The target is a phage tail protein from Pseudomonas.

Target sequence: MSVTNSLSTNAQKAQFIGTIGEHPFETTTAQVEQTDNSIAFTTTHRDDGDGSEELYIRFSKAITPDEVRQLTGSRTDQVWVQLKRSENPRAYPYVEGSLTLNKISDHPFAVIGSVYAVTQDPELKLDVKFEVTV

Starting binder: QRLEAEEEYENISPEEAKRIAAYFGYDIEPSPDAPGYYDLYFVLPDGPYYIRLFPSLAAALRWIRQ

This is the structural model for those sequences.
Amino acid sequence: MSVTNSLSTNAQKAQFIGTIGEHPFETTTAQVEQTDNSIAFTTTHRDDGDGSEELYIRFSKAITPDEVRQLTGSRTDQVWVQLKRSENPRAYPYVEGSLTLNKISDHPFAVIGSVYAVTQDPELKLDVKFEVTV
Amino acid sequence: QRLEAEEEYENISPEEAKRIAAYFGYDIEPSPDAPGYYDLYFVLPDGPYYIRLFPSLAAALRWIRQ
């Protein structure tokens, strides 16, 4: 029997607070996706109805809490962070900066962390703290 | 019904998924690093640009379609 351990669910509680560029980024909902070896959050901030910004944060389940992880923009790294704006069909990967998880637990599911990062072309700074439970 | 509408593409073949993705300018590949999962790329004349990982073809197509 081939069973994929892929789970996709809405967070029971989510909070993402900070900034992208010079604008506030603040959301209270998130989609949580788990593979055998990774966890990903997708959360969307809508601004005045003009458009939206979707933040995607993926990290390895093997990450040690409180260790700072560098973002390199490599698909295969232990961390991947990207921004998708509604007007652009491609995403903007964060290619430098860091992600830190201060808590990662499974029962109950809870993750607390932060991202301080920059994408390129255009240069958009990300400074966000997050907490997600399921 | 409502659940079936929310599960559109659930049993889509890889060939059909790639055709739909290509219509919108994307390519979907099985992930070499996570068997059973899929990588999504946006395709431009100068090459593909990686987007993100999805747990299924259906999830990727829903993301493409909004």

All structures and effects on binding described here are computed, not measured.

The first variant changes the binder's S to E at position 31 and P to T at position 32, loop residues that only graze target R75. It is expected to bind on par with the starting design, which remains the current lead. E31 forms a salt bridge with R75 while binder D33 loses its own, so one ion pair may simply replace another.

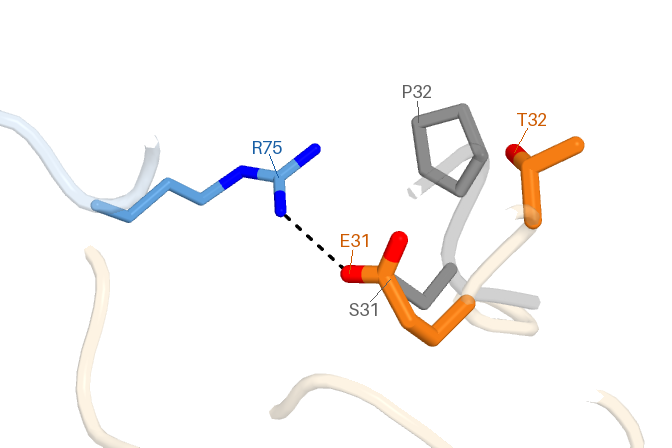
S to E at 31 and P to T at 32 near target R75, with old side chains gray, new ones orange and target residues blue. The close-ups each come from a single predicted structure, whose polar contacts are dashed; the text goes by what most predictions agree on, which may be fewer bonds.

Next come D to S at position 39, a second-strand residue paired with target R75, and P to S at position 55, a loop residue resting on target E33. With these, the binder is predicted to bind far less avidly. No reliable pose emerges. Losing the charge or the rigid proline could be responsible.

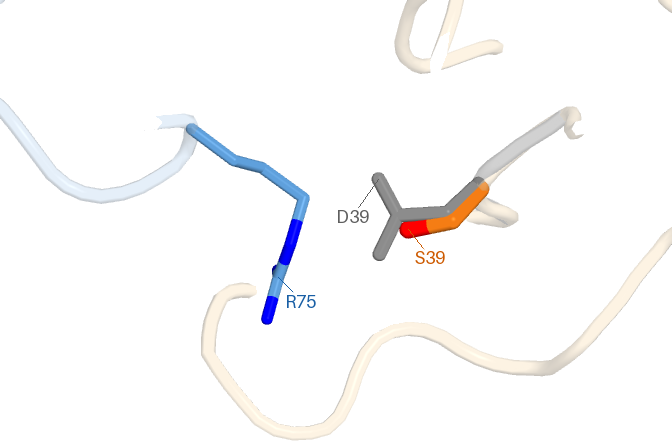
D to S at 39, overlaid on the lead's pose, with target R75.

R to L at position 52 replaces a third-strand arginine that forms salt bridges with target E33 and E54, hydrogen bonds to T42 and lies against Y56. The predicted grip is much looser, with no dependable placement. Leucine cannot make those polar interactions, which likely explains the loss.

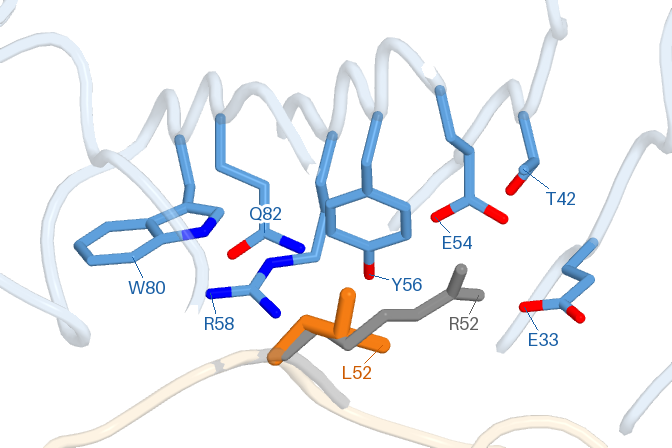
R to L at 52, overlaid on the lead's pose, with target E33, T42, E54 and Y56.

A to L at position 34 enlarges a loop residue with no steady target contact. In the prediction, it appears to impair binding. The pose becomes uncertain, leaving no contacts to explain why.

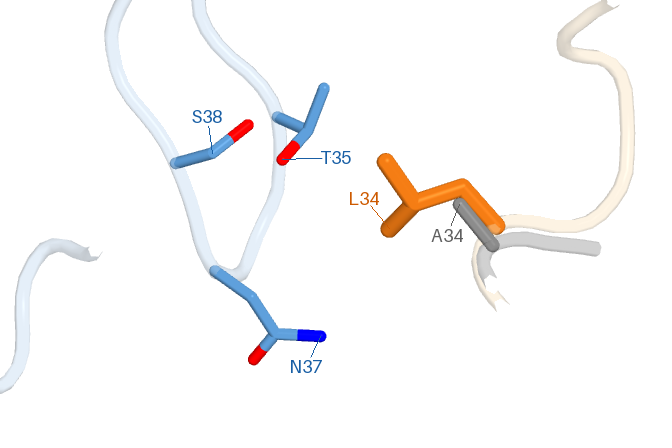
A to L at 34, with target T35, N37 and S38.

D to T at position 39 alters a partner of target R75, while Y to L at position 50 replaces a third-strand ring that packs against target R75 and W80 and hydrogen bonds to R58. This variant is expected to bind much more weakly. It has no convincing pose, and either the missing charge or the missing ring could be the cause.

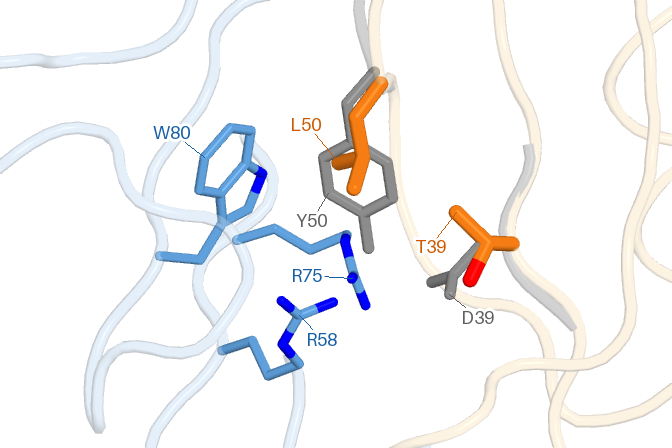
Y to L at 50 and D to T at 39, overlaid on the lead's pose, with target R58, R75 and W80.

D to E at position 33 lengthens a loop acid paired with target R75, and R to K at position 52 swaps the base serving target E33, E54, T42 and Y56. As modelled, the binder may well bind far less avidly, and its placement is unresolved. Both charges survive, so geometry probably matters, perhaps because lysine lacks arginine's flat, multi-donor tip.

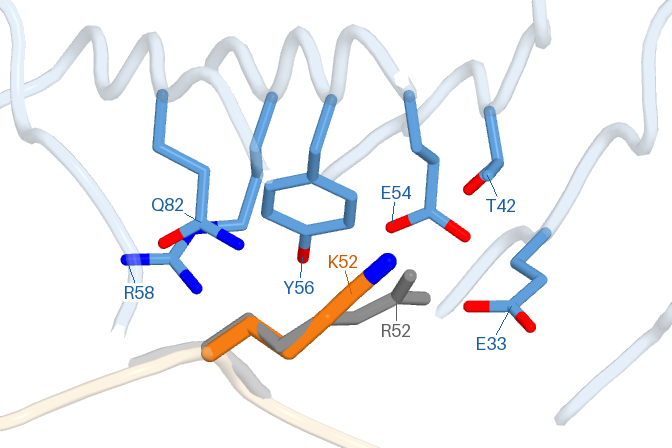
R to K at 52, overlaid on the lead's pose, with target E33, T42, E54 and Y56.

S to N at position 31, which brushes target R75, comes with I to K at position 51, a third-strand residue that touches target A91 and bonds to W80 through its backbone. The modelled grip is much looser, without a trustworthy pose. Lysine near target K84 and R90 may be repelled, though its effect is not isolated.

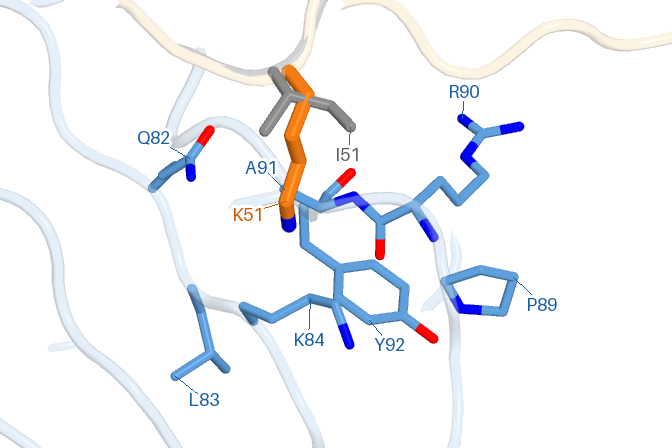
I to K at 51, overlaid on the lead's pose, with target K84, R90 and A91.

S to W at position 31, beside target R75, accompanies W to R at position 63, a second-helix residue that hydrogen bonds to target E54 and leans on K84. The pair appears to impair predicted binding severely. No clear pose remains. Arginine may sit poorly beside K84, or tryptophan may crowd the loop.

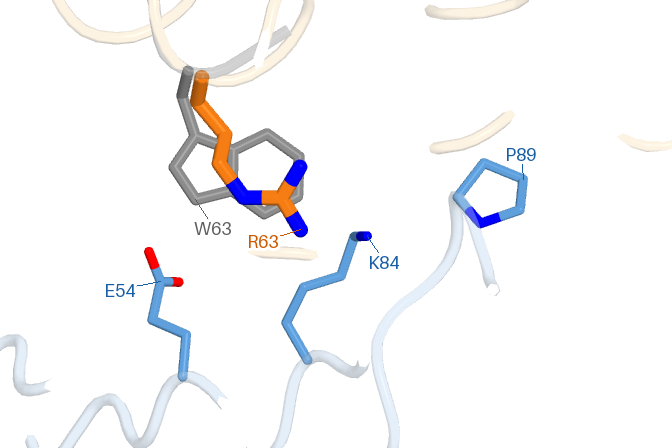
W to R at 63, overlaid on the lead's pose, with target E54, K84 and P89.

I to F at position 51 alters the contact with target A91, and L to V at position 53 shortens a third-strand residue skimming target E33, T35, Y56 and R58. The variant is predicted to show far weaker binding. It finds no settled position, possibly because the reshaped strand no longer fits.

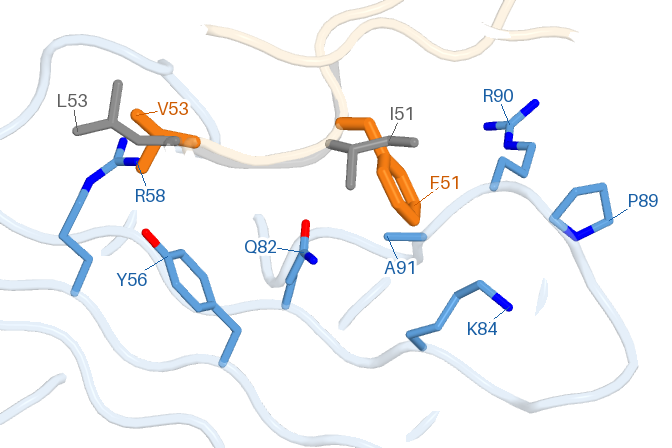
I to F at 51 and L to V at 53, overlaid on the lead's pose, with target Y56, R58 and A91.

R to E at position 2, which has no steady target contact, is combined with D to E at position 33, a partner of target R75. The binder is predicted to bind more avidly, and this variant becomes the current lead. E33 keeps the salt bridge and E2 gains no contact, so the contacts do not explain the improvement. It does suggest that lysine at 52 caused the earlier loss.

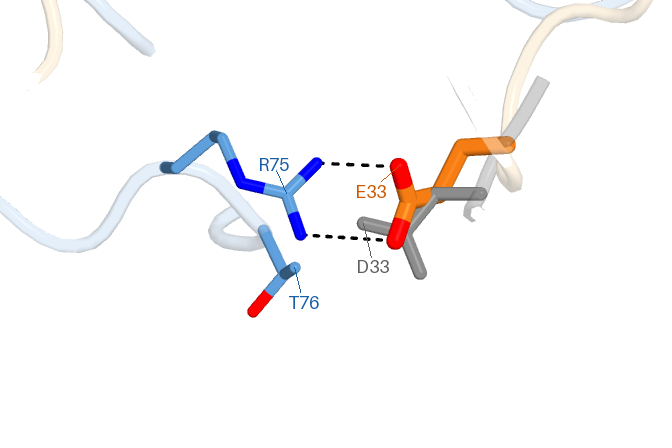
D to E at 33, with target R75 and T76.

I to V at position 51 trims the residue contacting target W80 and A91, while L to E at position 53 puts a charge where leucine rests on target R58. The predicted grip is tighter, and both mutations are carried forward. The pose shifts: V51 bonds through its backbone to target Q82 and packs against K84, while E53 bridges target R58 and R75 and hydrogen bonds to Y56. Binder Y26 and Y50 lose hydrogen bonds to P89 and R58, but Y37 gains one to target S38. An acid between two arginines plausibly helps.

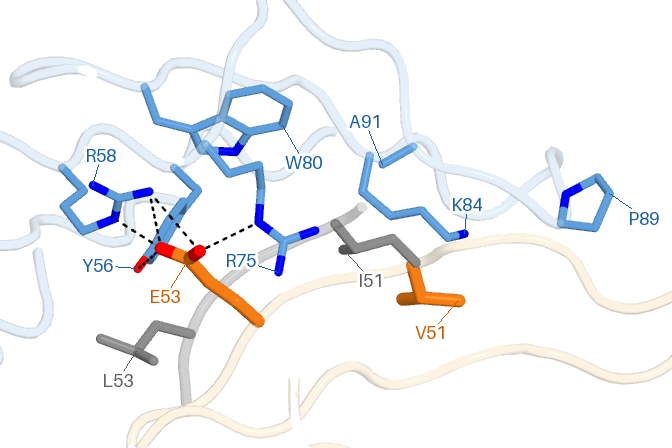
L to E at 53 and I to V at 51, with target Y56, R58, R75 and K84.

E to Q at position 10, a loop site without steady contact, joins Y to D at position 50, which now packs against and hydrogen bonds to target R75 and pairs backbones with A91. Together they appear to impair modelled binding greatly, leaving no credible pose. The lost ring is the likelier cause, even with an acid offered to R75.

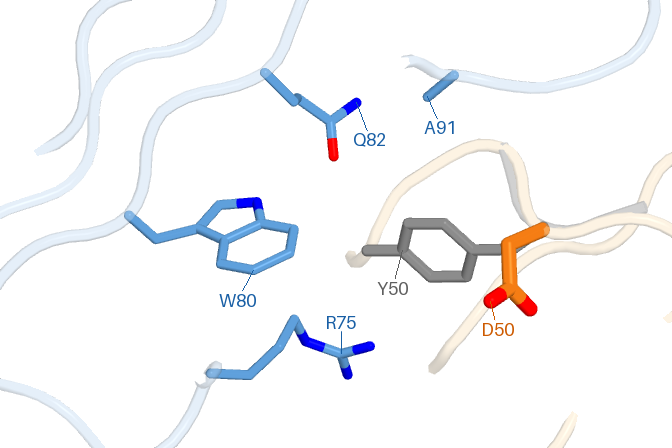
Y to D at 50, overlaid on the lead's pose, with target R75, W80 and A91.

E to L at position 53 reverts the residue engaging target Y56, R58 and R75. This variant is expected to bind more weakly than the current lead. Leucine keeps only the packing on R58, and the pose shifts, breaking the binder's hydrogen bonds to target T4 and S38 while forming others. This single change supports a contribution from glutamate's salt bridges and hydrogen bond.

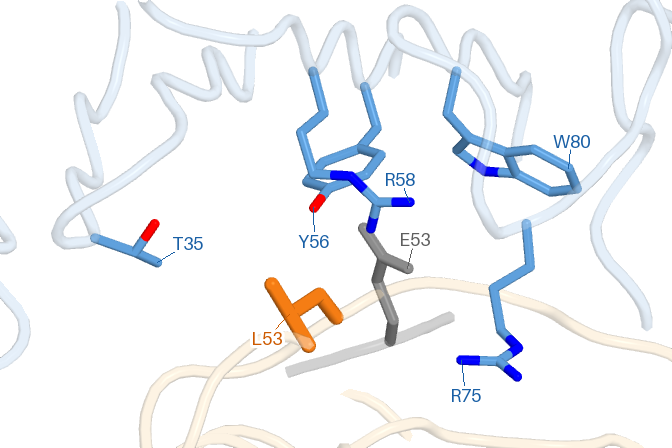
E to L at 53, with target Y56, R58 and R75.

Y to A at position 49 removes a third-strand ring lying on target P89 and R90, and E to N at position 53 neutralizes the partner of target R58 and R75. As modelled, the binder may well bind far less avidly. Its pose is undetermined, and the lost packing and charge could both contribute.

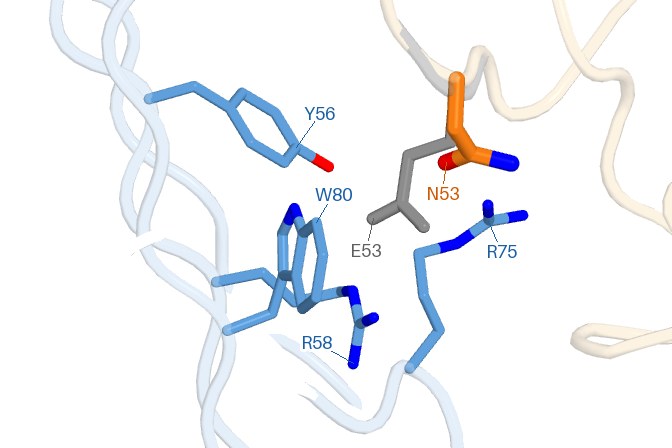
E to N at 53, overlaid on the lead's pose, with target Y56, R58 and R75.

Y to P at position 49 and E to L at position 53 alter the same contacts, with target P89 and R90 and with Y56, R58 and R75. The computed grip is much looser, with no secure pose. Leucine alone costs less, so proline probably adds damage by removing the ring and disturbing the strand.

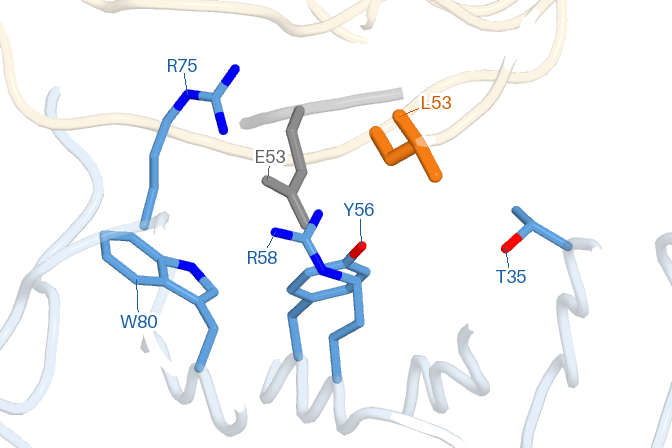
E to L at 53, with target Y56, R58 and R75.

A to L at position 34 is now tried in the current lead, where alanine still has no steady contact. It appears to improve predicted binding greatly and is kept. L34 packs against target R75, although binder Y50 loses its hydrogen bond there. The same mutation hurts in the starting design, so the intervening changes may have positioned the loop for leucine to reach the arginine.

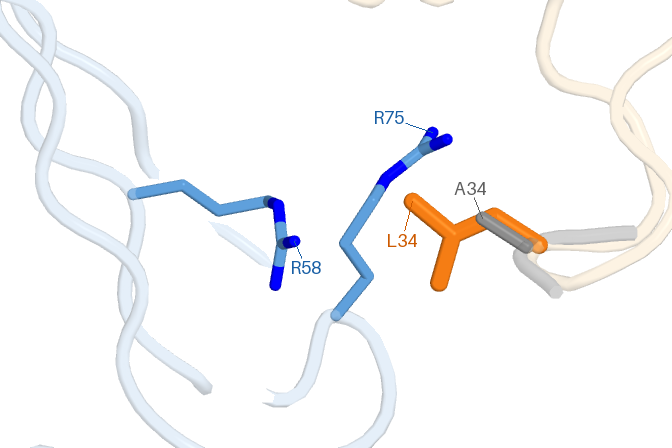
A to L at 34, with target R58 and R75.

Y to L at position 50 replaces the residue packing on target R75 and pairing backbones with A91. The variant is expected to show far weaker binding. Leucine still touches R75, but the A91 bond disappears, as do binder S31's bond to R75, V51's packing on K84 and E53's packing on R58. The ring seems to brace the surrounding interface.

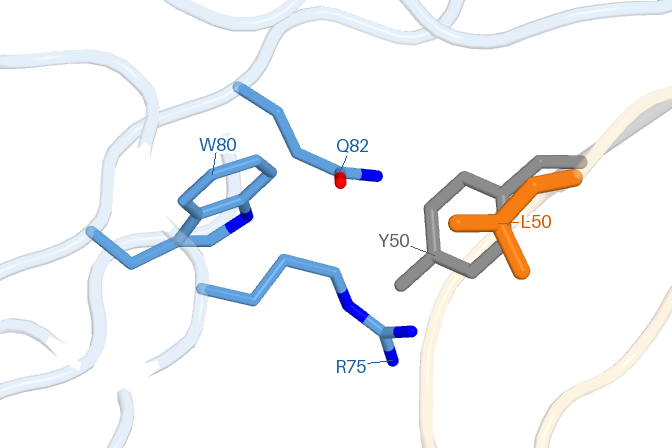
Y to L at 50, with target R75, W80 and Q82.

S to Q at position 56 extends a loop residue that just reaches target S6. The binder is predicted to bind much as before, so the current lead stands. Q56 hydrogen bonds to S6 and the backbone of target T4, but such bonds may merely replace those made with water.

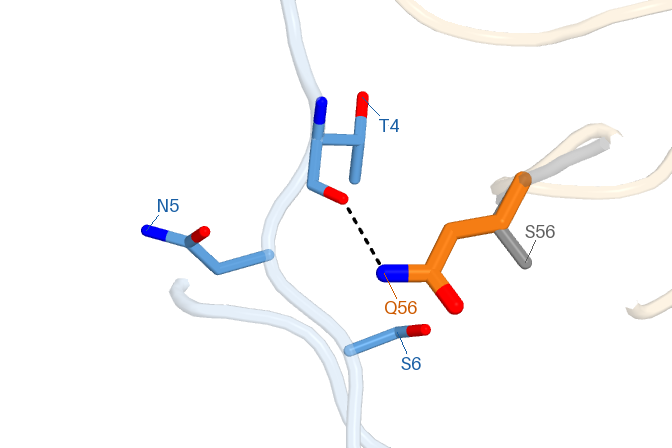
S to Q at 56, with target T4, N5 and S6.

R to L at position 52 is tried in the current lead, where arginine engages target T42, E54 and Y56. The predicted grip is much looser. Leucine packs against target Y56 and Q82, which apparently cannot make up for the lost salt bridge and hydrogen bond.

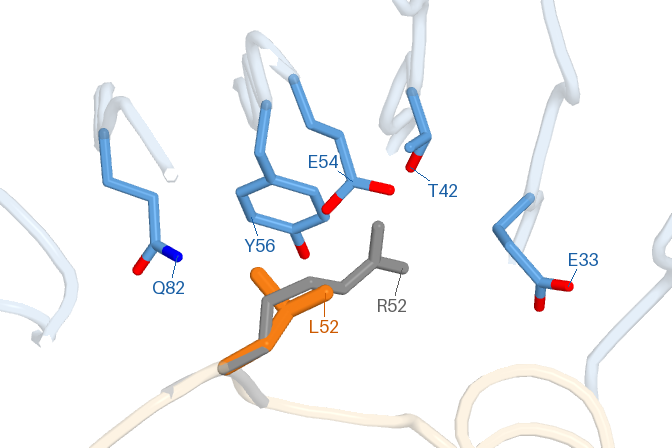
R to L at 52, with target T42, E54, Y56 and Q82.

The best design, predicted to bind far better than the start, carries R to E at position 2, D to E at 33, A to L at 34, I to V at 51 and L to E at 53.

Final binder: QELEAEEEYENISPEEAKRIAAYFGYDIEPSPELPGYYDLYFVLPDGPYYVREFPSLAAALRWIRQ

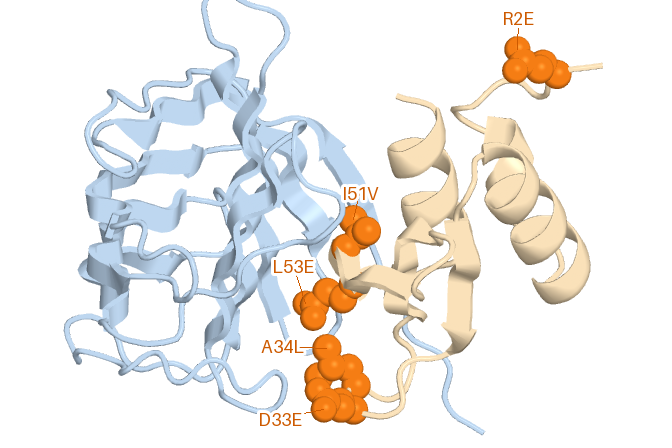
The final complex, with the target pale blue, the binder pale orange and mutated side chains as orange spheres.

The predictions favor an interface built on the binder's third strand: tyrosine at 50 against target R75, arginine at 52 for target T42 and E54, and glutamate at 53 between target R58 and R75. They also favor surrounding R75 with acids at 33 and 39 and, once the other retained mutations are present, leucine at 34. Y49 on target P89 and R90, V51 on K84 and W63 on E54 look worth keeping, though none is varied alone. The predictions disfavor losing the ring at 50, the arginine at 52 or the charge at 53, and probably proline within the strand, while extra polar contacts from 31 or 56 bring no clear predicted gain.